# Design review: a minibinder against bacterial 2-amino-4-hydroxy-6-hydroxymethyldihydropteridine pyrophosphokinase

The target is 2-amino-4-hydroxy-6-hydroxymethyldihydropteridine pyrophosphokinase, from bacteria.

Target sequence: MQKQIFIGIGANLGSPLAQCQRALTLLSGHPQLHLVRTSSFYESEPLVPGGVSPKTVPCYVNAVCEMTTELSPAKVLEILIQIEKEMGRERRAKWESRIIDLDFLAYENVVLNSSQLTLPHPEMAHRSFVLVPLCEIAPQWMHPVLKKTVGEMVQLMGQNQKITPLMLLTR

Starting minibinder sequence: MSEEEEFEEFLEMFLEIARRRGVDPKDLEELRREYKQLMRQYRRGEISPDEVIERLFQVFLQLLARRRR

Every structure and every binding change below was computed by a structure prediction model; nothing was measured in the lab.

1. The first candidate carried one swap, Ile17Ala, in helix 1 of the binder. The Ile17Ala variant was predicted to be a much weaker binder than the parent sequence, which at this point was the starting design, so the swap was dropped. Ile17 had rested against the target's Thr25 and Gly29. With alanine there, the model no longer settled on a reliable placement for the residue. Alanine offers far less nonpolar surface than isoleucine, which probably left this part of the helix without enough to hold it on the target.

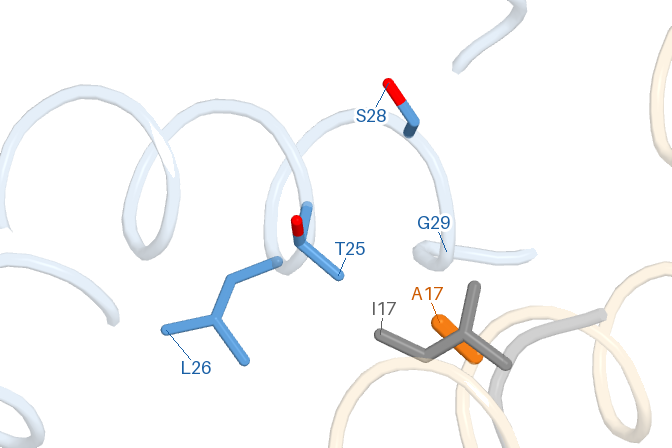
Close-up of Ile17Ala, with the old side chain in gray, the new one in orange and the target's Thr25, Leu26, Ser28 and Gly29 in blue. Each close-up shows one of several predicted models, with close polar atoms joined by dashes; only those that persist from model to model count as bonds in the text.

2. The next candidate carried Met13Leu, one turn before position 17 in helix 1. The binder with Met13Leu was predicted to outbind the parent sequence, and it became the new parent. Met13 had lain against the target's Arg22, Thr25 and Leu26. Leu13 kept Thr25 and Leu26 but gave up Arg22. Both side chains are nonpolar and of similar size, so the character of the contact was preserved. The shorter contact list does not itself explain the gain.

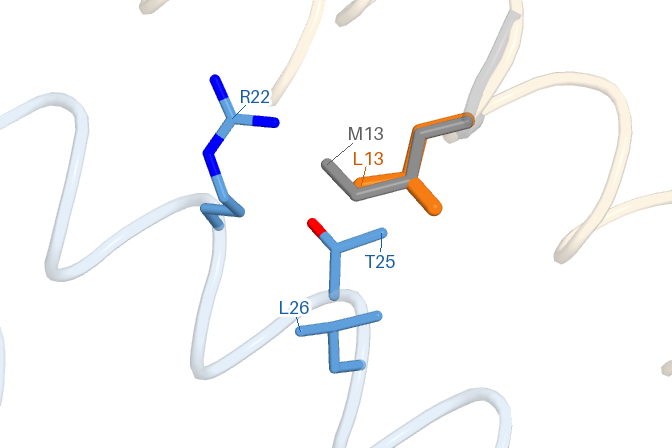
Close-up of Met13Leu, with the target's Arg22, Thr25 and Leu26.

3. This candidate combined Glu9Ala + Leu13Arg + Leu64Phe, the first two in helix 1 and the third in helix 3. Predicted binding change for the set: a large decrease. The parent sequence stayed as it was. Before the swaps, Glu9 lightly touched the target's Arg22, Leu13 sat on Thr25 and Leu26, and Leu64 grazed Ser28. Afterwards none of the three had a dependable placement. Putting a charged arginine where a leucine had met Leu26 is a likely contributor, but the swaps were made together and the loss cannot be assigned to any one of them.

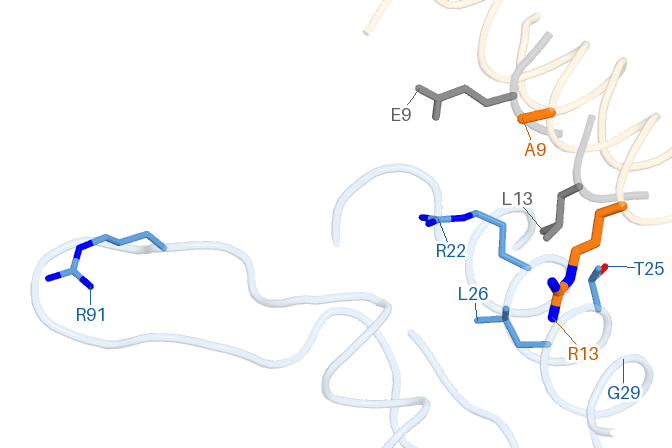
Close-up of Leu13Arg and Glu9Ala, with the target's Arg22, Thr25, Leu26, Gly29 and Arg91.

4. Here the single swap was Ile53Leu, in helix 3. Ile53Leu was a predicted loss for binding, and it was not carried forward. Ile53 made only light contact with the target's Ala18 and Gln21, and Leu53 made the same light contact with the same two residues. The two side chains have the same atoms in a different branching pattern, and nothing in the contacts accounts for the drop.

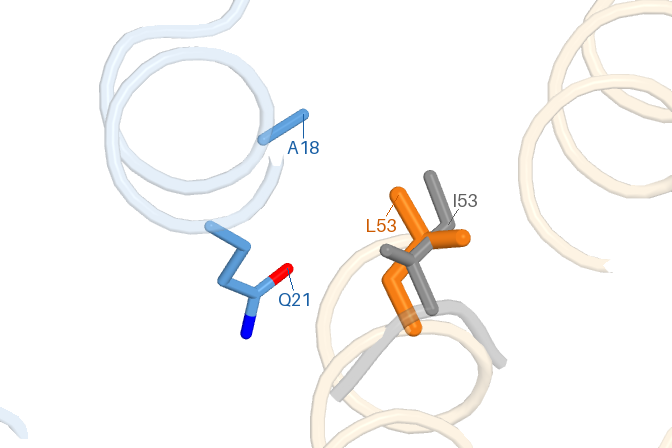
Close-up of Ile53Leu, with the target's Ala18 and Gln21.

5. The next candidate carried Glu9Arg, in helix 1. The Glu9Arg variant was predicted to be a weaker binder than the parent sequence, which was retained. Glu9 had been in slight contact with the target's Arg22. Arg9 lost that touch and instead came lightly near the target's Glu90. A likely reason is charge: the acidic side chain suited a patch holding Arg22 and Arg91, whereas a basic one would tend to be repelled by it.

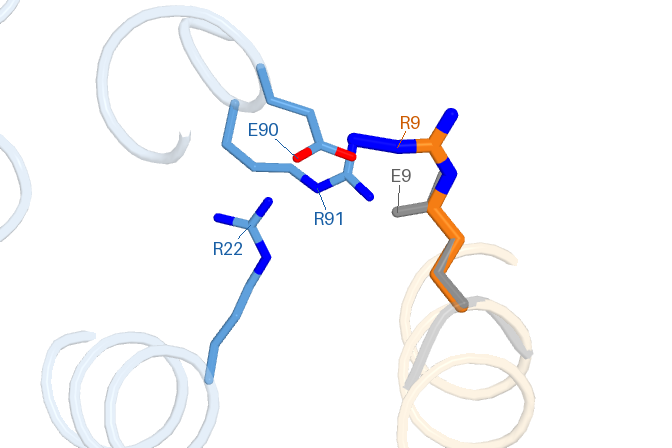
Close-up of Glu9Arg, with the target's Arg22, Glu90 and Arg91.

6. This candidate joined Met1Trp + Phe14Leu + Arg21Gln, one swap at the start of the chain and two in helix 1. The binder with these three swaps was predicted to underperform the parent sequence by a wide margin, and the parent was kept. Met1 had only brushed the target's Arg91. Phe14 had lain on Thr25, while Arg21 had rested on Gly29 and hydrogen-bonded to His34 and to the backbone of His30. All three new residues lacked a trustworthy placement. Glutamine's lack of positive charge may have mattered at position 21, but this trial cannot separate the three effects.

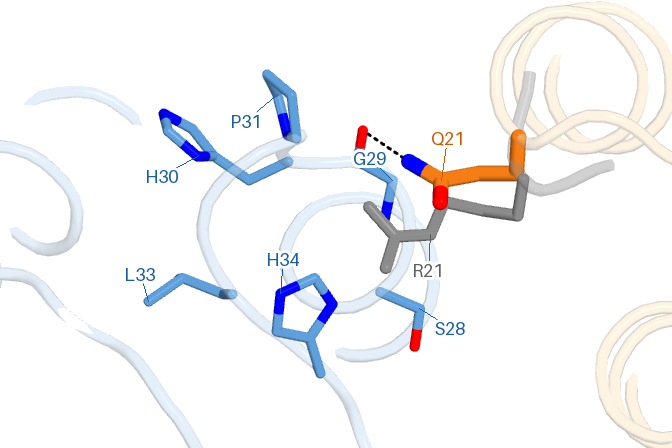
Close-up of Arg21Gln, with the target's Ser28, Gly29, His30, Pro31, Leu33 and His34.

7. The swap here was Phe60Met, in helix 3. Predicted binding change for Phe60Met: a large decrease, so Phe60 stayed. It had rested on the target's Thr25, the same residue that several helix 1 side chains reach. Met60 had no dependable position at the interface. Methionine is nonpolar too, so greasiness alone was apparently not enough; the broad, rigid aromatic ring was probably what this spot had relied on.

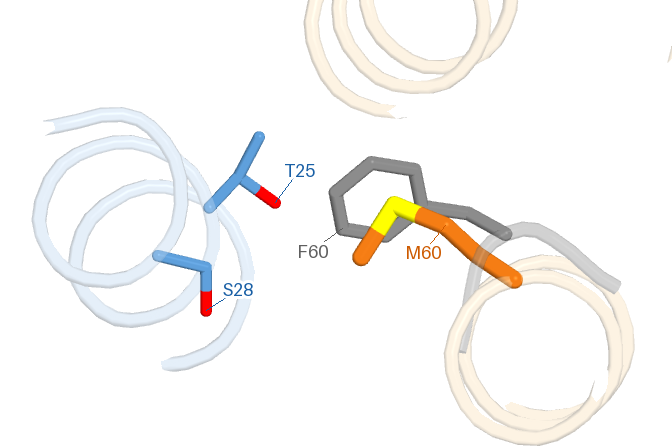
Close-up of Phe60Met, with the target's Thr25 and Ser28.

8. The next candidate carried Arg21Lys, near the end of helix 1. Arg21Lys was a predicted gain for binding, and it was carried into the parent sequence. Arg21 had lain against the target's Gly29 and hydrogen-bonded to His34 and to the backbone of His30. Lys21 kept the Gly29 contact, gave up His34, and hydrogen-bonded to the backbone of Ser28, His30 and Leu33. The positive charge was retained, and the wider set of backbone hydrogen bonds plausibly accounts for the improvement.

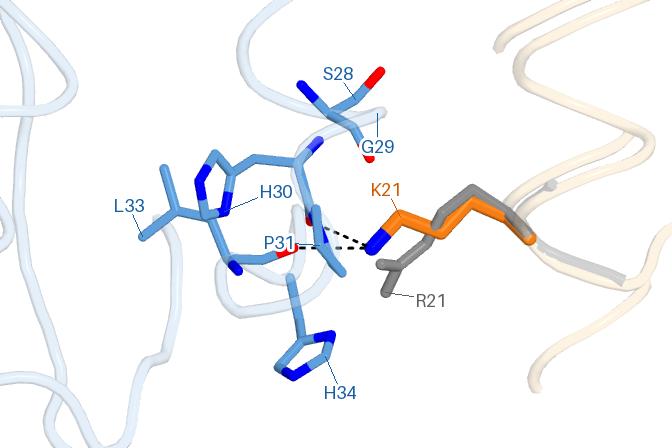
Close-up of Arg21Lys, with the target's Ser28, Gly29, His30, Pro31, Leu33 and His34.

9. This candidate carried Phe10Gln, in helix 1. The Phe10Gln variant was predicted to be a much weaker binder than the parent sequence, and it was set aside. Phe10 had covered the target's Ala18, Gln21 and Arg22. Gln10 could not be placed there with any confidence. Replacing a large aromatic side chain with a smaller polar one probably cost nonpolar contact that nothing else in this sequence made up.

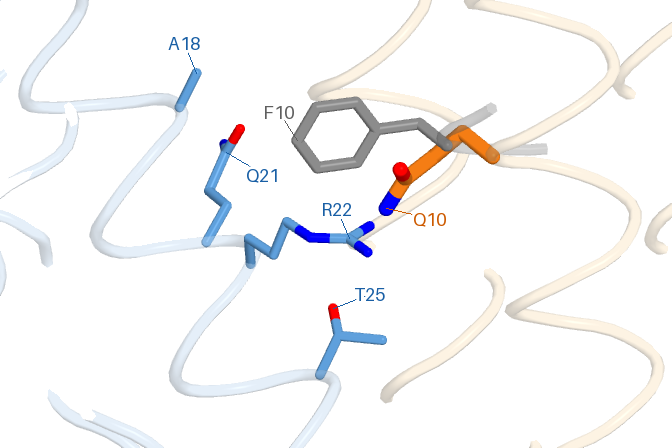
Close-up of Phe10Gln, with the target's Ala18, Gln21, Arg22 and Thr25.

10. The swap was Gln41Arg, in helix 2. The binder with Gln41Arg was predicted to match the parent sequence, to within a negligible difference, and was not adopted. Neither Gln41 nor Arg41 had a lasting contact with the target. A change on a surface that does not meet the target would be expected to do little, even when it adds a charge.

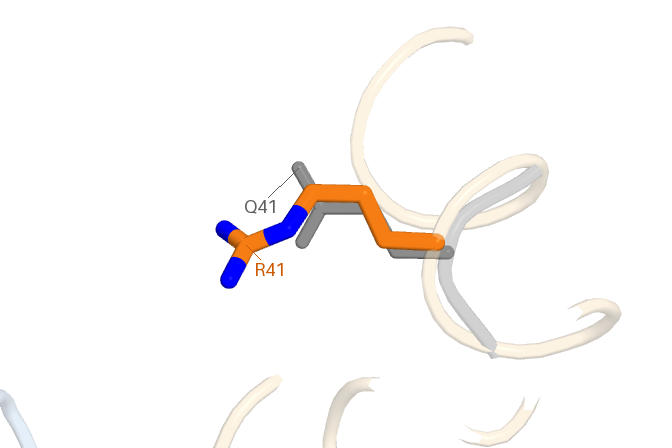
Close-up of Gln41Arg, with no target residue close enough to be drawn.

11. The next candidate carried Phe14Ala, in helix 1. Predicted binding change for Phe14Ala: a large decrease. Phe14 was therefore retained. It had sat on the target's Thr25, which Ala14 only grazed. Nearby, Phe10 let go of Ala18 while Ile53 moved onto it, an exchange that did not rescue the design. The likeliest cause is the loss of the big aromatic side chain, since alanine is too small to fill its place.

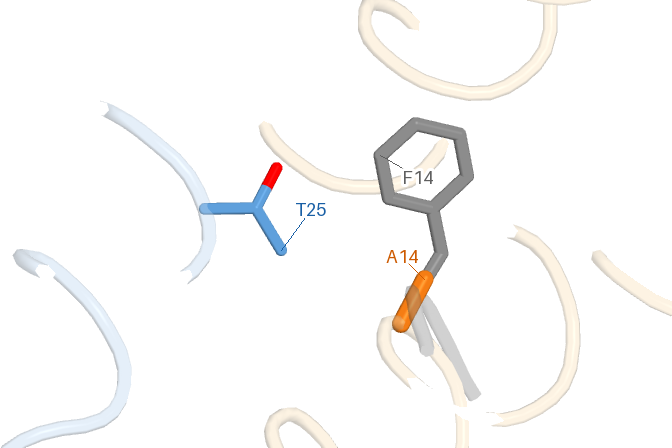
Close-up of Phe14Ala, with the target's Thr25.

12. Here the swap was Ile17Val, returning to the helix 1 position first tried as alanine. Ile17Val was a predicted gain for binding, and it joined the parent sequence. Ile17 had lain on the target's Thr25 and Gly29, and Val17 lay on the same two. Valine is slightly smaller but still nonpolar and branched, so it could keep a contact that alanine had not. Why it came out ahead of isoleucine is not visible in the contacts.

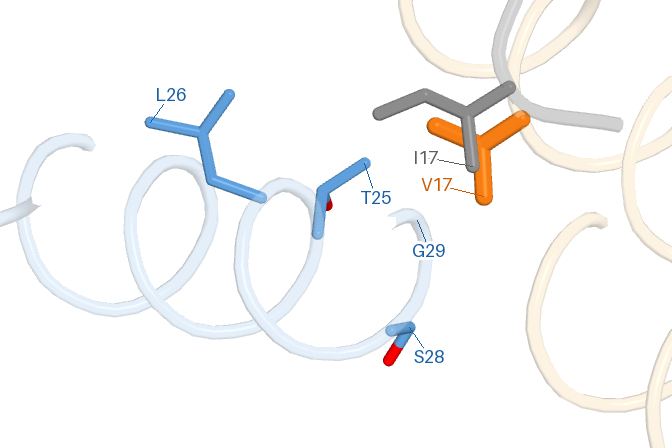
Close-up of Ile17Val, with the target's Thr25, Leu26, Ser28 and Gly29.

13. This candidate combined Glu4Ala + Phe10Gln + Gln41Arg, two swaps in helix 1 and one in helix 2. The variant with all three was predicted to be a much weaker binder than the parent sequence, which was left unchanged. Positions 4 and 41 had no steady contact with the target before or after. Phe10 had covered Ala18, Gln21 and Arg22, and Gln10 only skimmed them. Leu13 picked up Arg22 and Leu26, and Ile53 picked up Ala18, without making good the deficit. Position 10 is the natural suspect, though this set alone does not prove it.

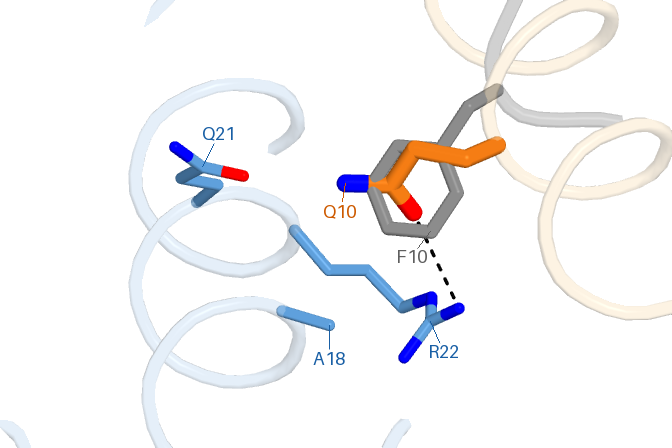
Close-up of Phe10Gln, with the target's Ala18, Gln21 and Arg22.

14. The next candidate carried Phe10Gln alone, on the same parent sequence. The binder with Phe10Gln was predicted to underperform the parent by a wide margin, and the swap was not kept. This time Gln10 hydrogen-bonded to the backbone of the target's Ala18, but the broad contact of Phe10 with Ala18, Gln21 and Arg22 was gone. Leu13 gained Arg22 and Ile53 gained Ala18. One new polar contact was probably too little to replace the aromatic surface. The result also shows that this swap was enough by itself to cause a large predicted loss.

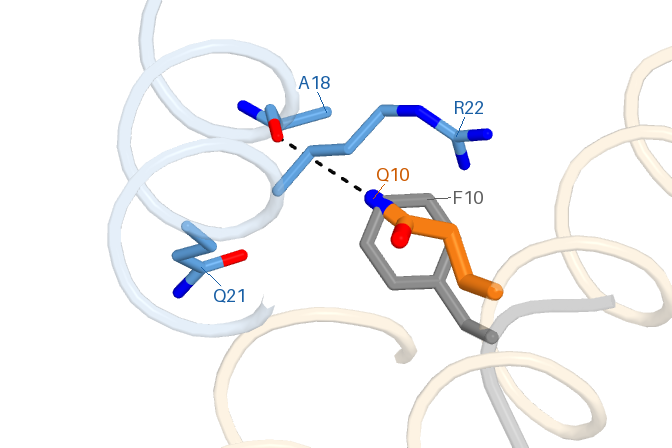
Close-up of Phe10Gln, with the target's Ala18, Gln21 and Arg22.

15. This candidate combined Phe10Gln + Ile53Leu + Glu54Leu, the first in helix 1 and the others side by side in helix 3. Predicted binding change for the set: an increase, and all three swaps entered the parent sequence. Gln10 hydrogen-bonded to the target's Gln21 and to the backbone of Ala18. Leu53, where isoleucine had made light contact, now lay on Leu17 and Ala18, and its backbone hydrogen-bonded to Gln21. Glu54 had barely met Leu17 and Gln21; Leu54 lay on Leu17, Phe41, Leu166 and Leu168. Elsewhere, Glu6 hydrogen-bonded to Ser15 and Leu13 reached Arg22. A nonpolar side chain suits that greasy group better than an acidic one, which may be much of the reason. Since Phe10Gln alone had fared badly, the two helix 3 swaps together turned the result around, but Glu54Leu was never tried by itself.

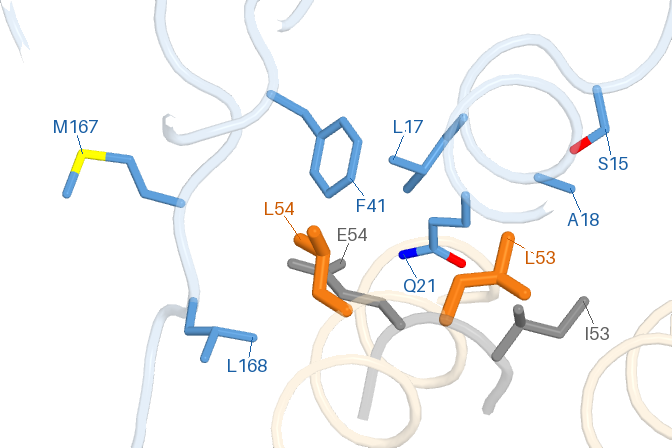
Close-up of Glu54Leu and Ile53Leu, with the target's Ser15, Leu17, Ala18, Gln21, Phe41, Met167 and Leu168.

16. The last candidate carried Arg69Gln, at the tail end of the chain. Arg69Gln was predicted to be binding-neutral, with no meaningful difference, and the parent sequence stood. Neither arginine nor glutamine held a steady contact with the target there, so losing the charge would be expected to matter little.

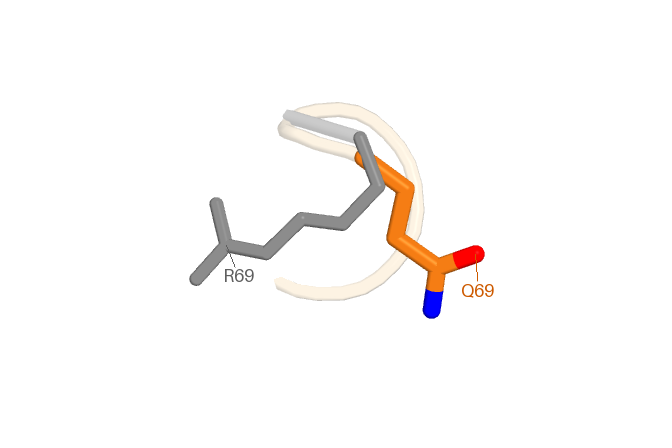
Close-up of Arg69Gln, with no target residue close enough to be drawn.

The best design overall was therefore the parent sequence from the fifteenth candidate, with Phe10Gln + Met13Leu + Ile17Val + Arg21Lys + Ile53Leu + Glu54Leu relative to the start. It was predicted to bind far better than the starting design, with a confidently modelled interface.

Final sequence: MSEEEEFEEQLELFLEVARRKGVDPKDLEELRREYKQLMRQYRRGEISPDEVLLRLFQVFLQLLARRRR

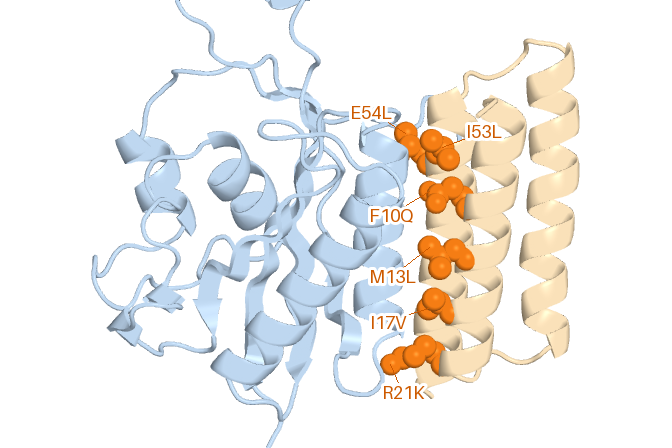
The whole final complex, with the target in pale blue, the binder in pale orange and the side chains that differ from the start as orange spheres.

**What this target wants from a binder**

The predictions favor two binder helices that close around the target's Thr25. From helix 1, positions 13 and 17 call for mid-sized nonpolar side chains: leucine did better than methionine at 13, and valine better than isoleucine at 17, where alanine failed badly. Position 14 needs its phenylalanine, as does position 60 in helix 3; alanine at 14 and methionine at 60 were both costly. Position 21 favors a positive charge, with lysine ahead of arginine, to reach the backbone around Ser28 to Leu33. Position 9 did better acidic than basic, near Arg22 and Arg91.

Positions 10, 53 and 54 should be considered together. Glutamine at 10 was predicted to hurt whenever isoleucine 53 and glutamate 54 were in place, and leucine at 53 was a loss when tried alone, yet both belong to the best design alongside leucine 54. The nonpolar patch of Leu17, Phe41, Leu166 and Leu168 appears to welcome leucine at 54, though that swap's own share is unknown.

What to avoid is trimming the nonpolar side chains that face Thr25. Charge at position 13 also looks risky, although it was tried only in company. Positions 41 and 69 touch nothing, and changes there are expected to bring little.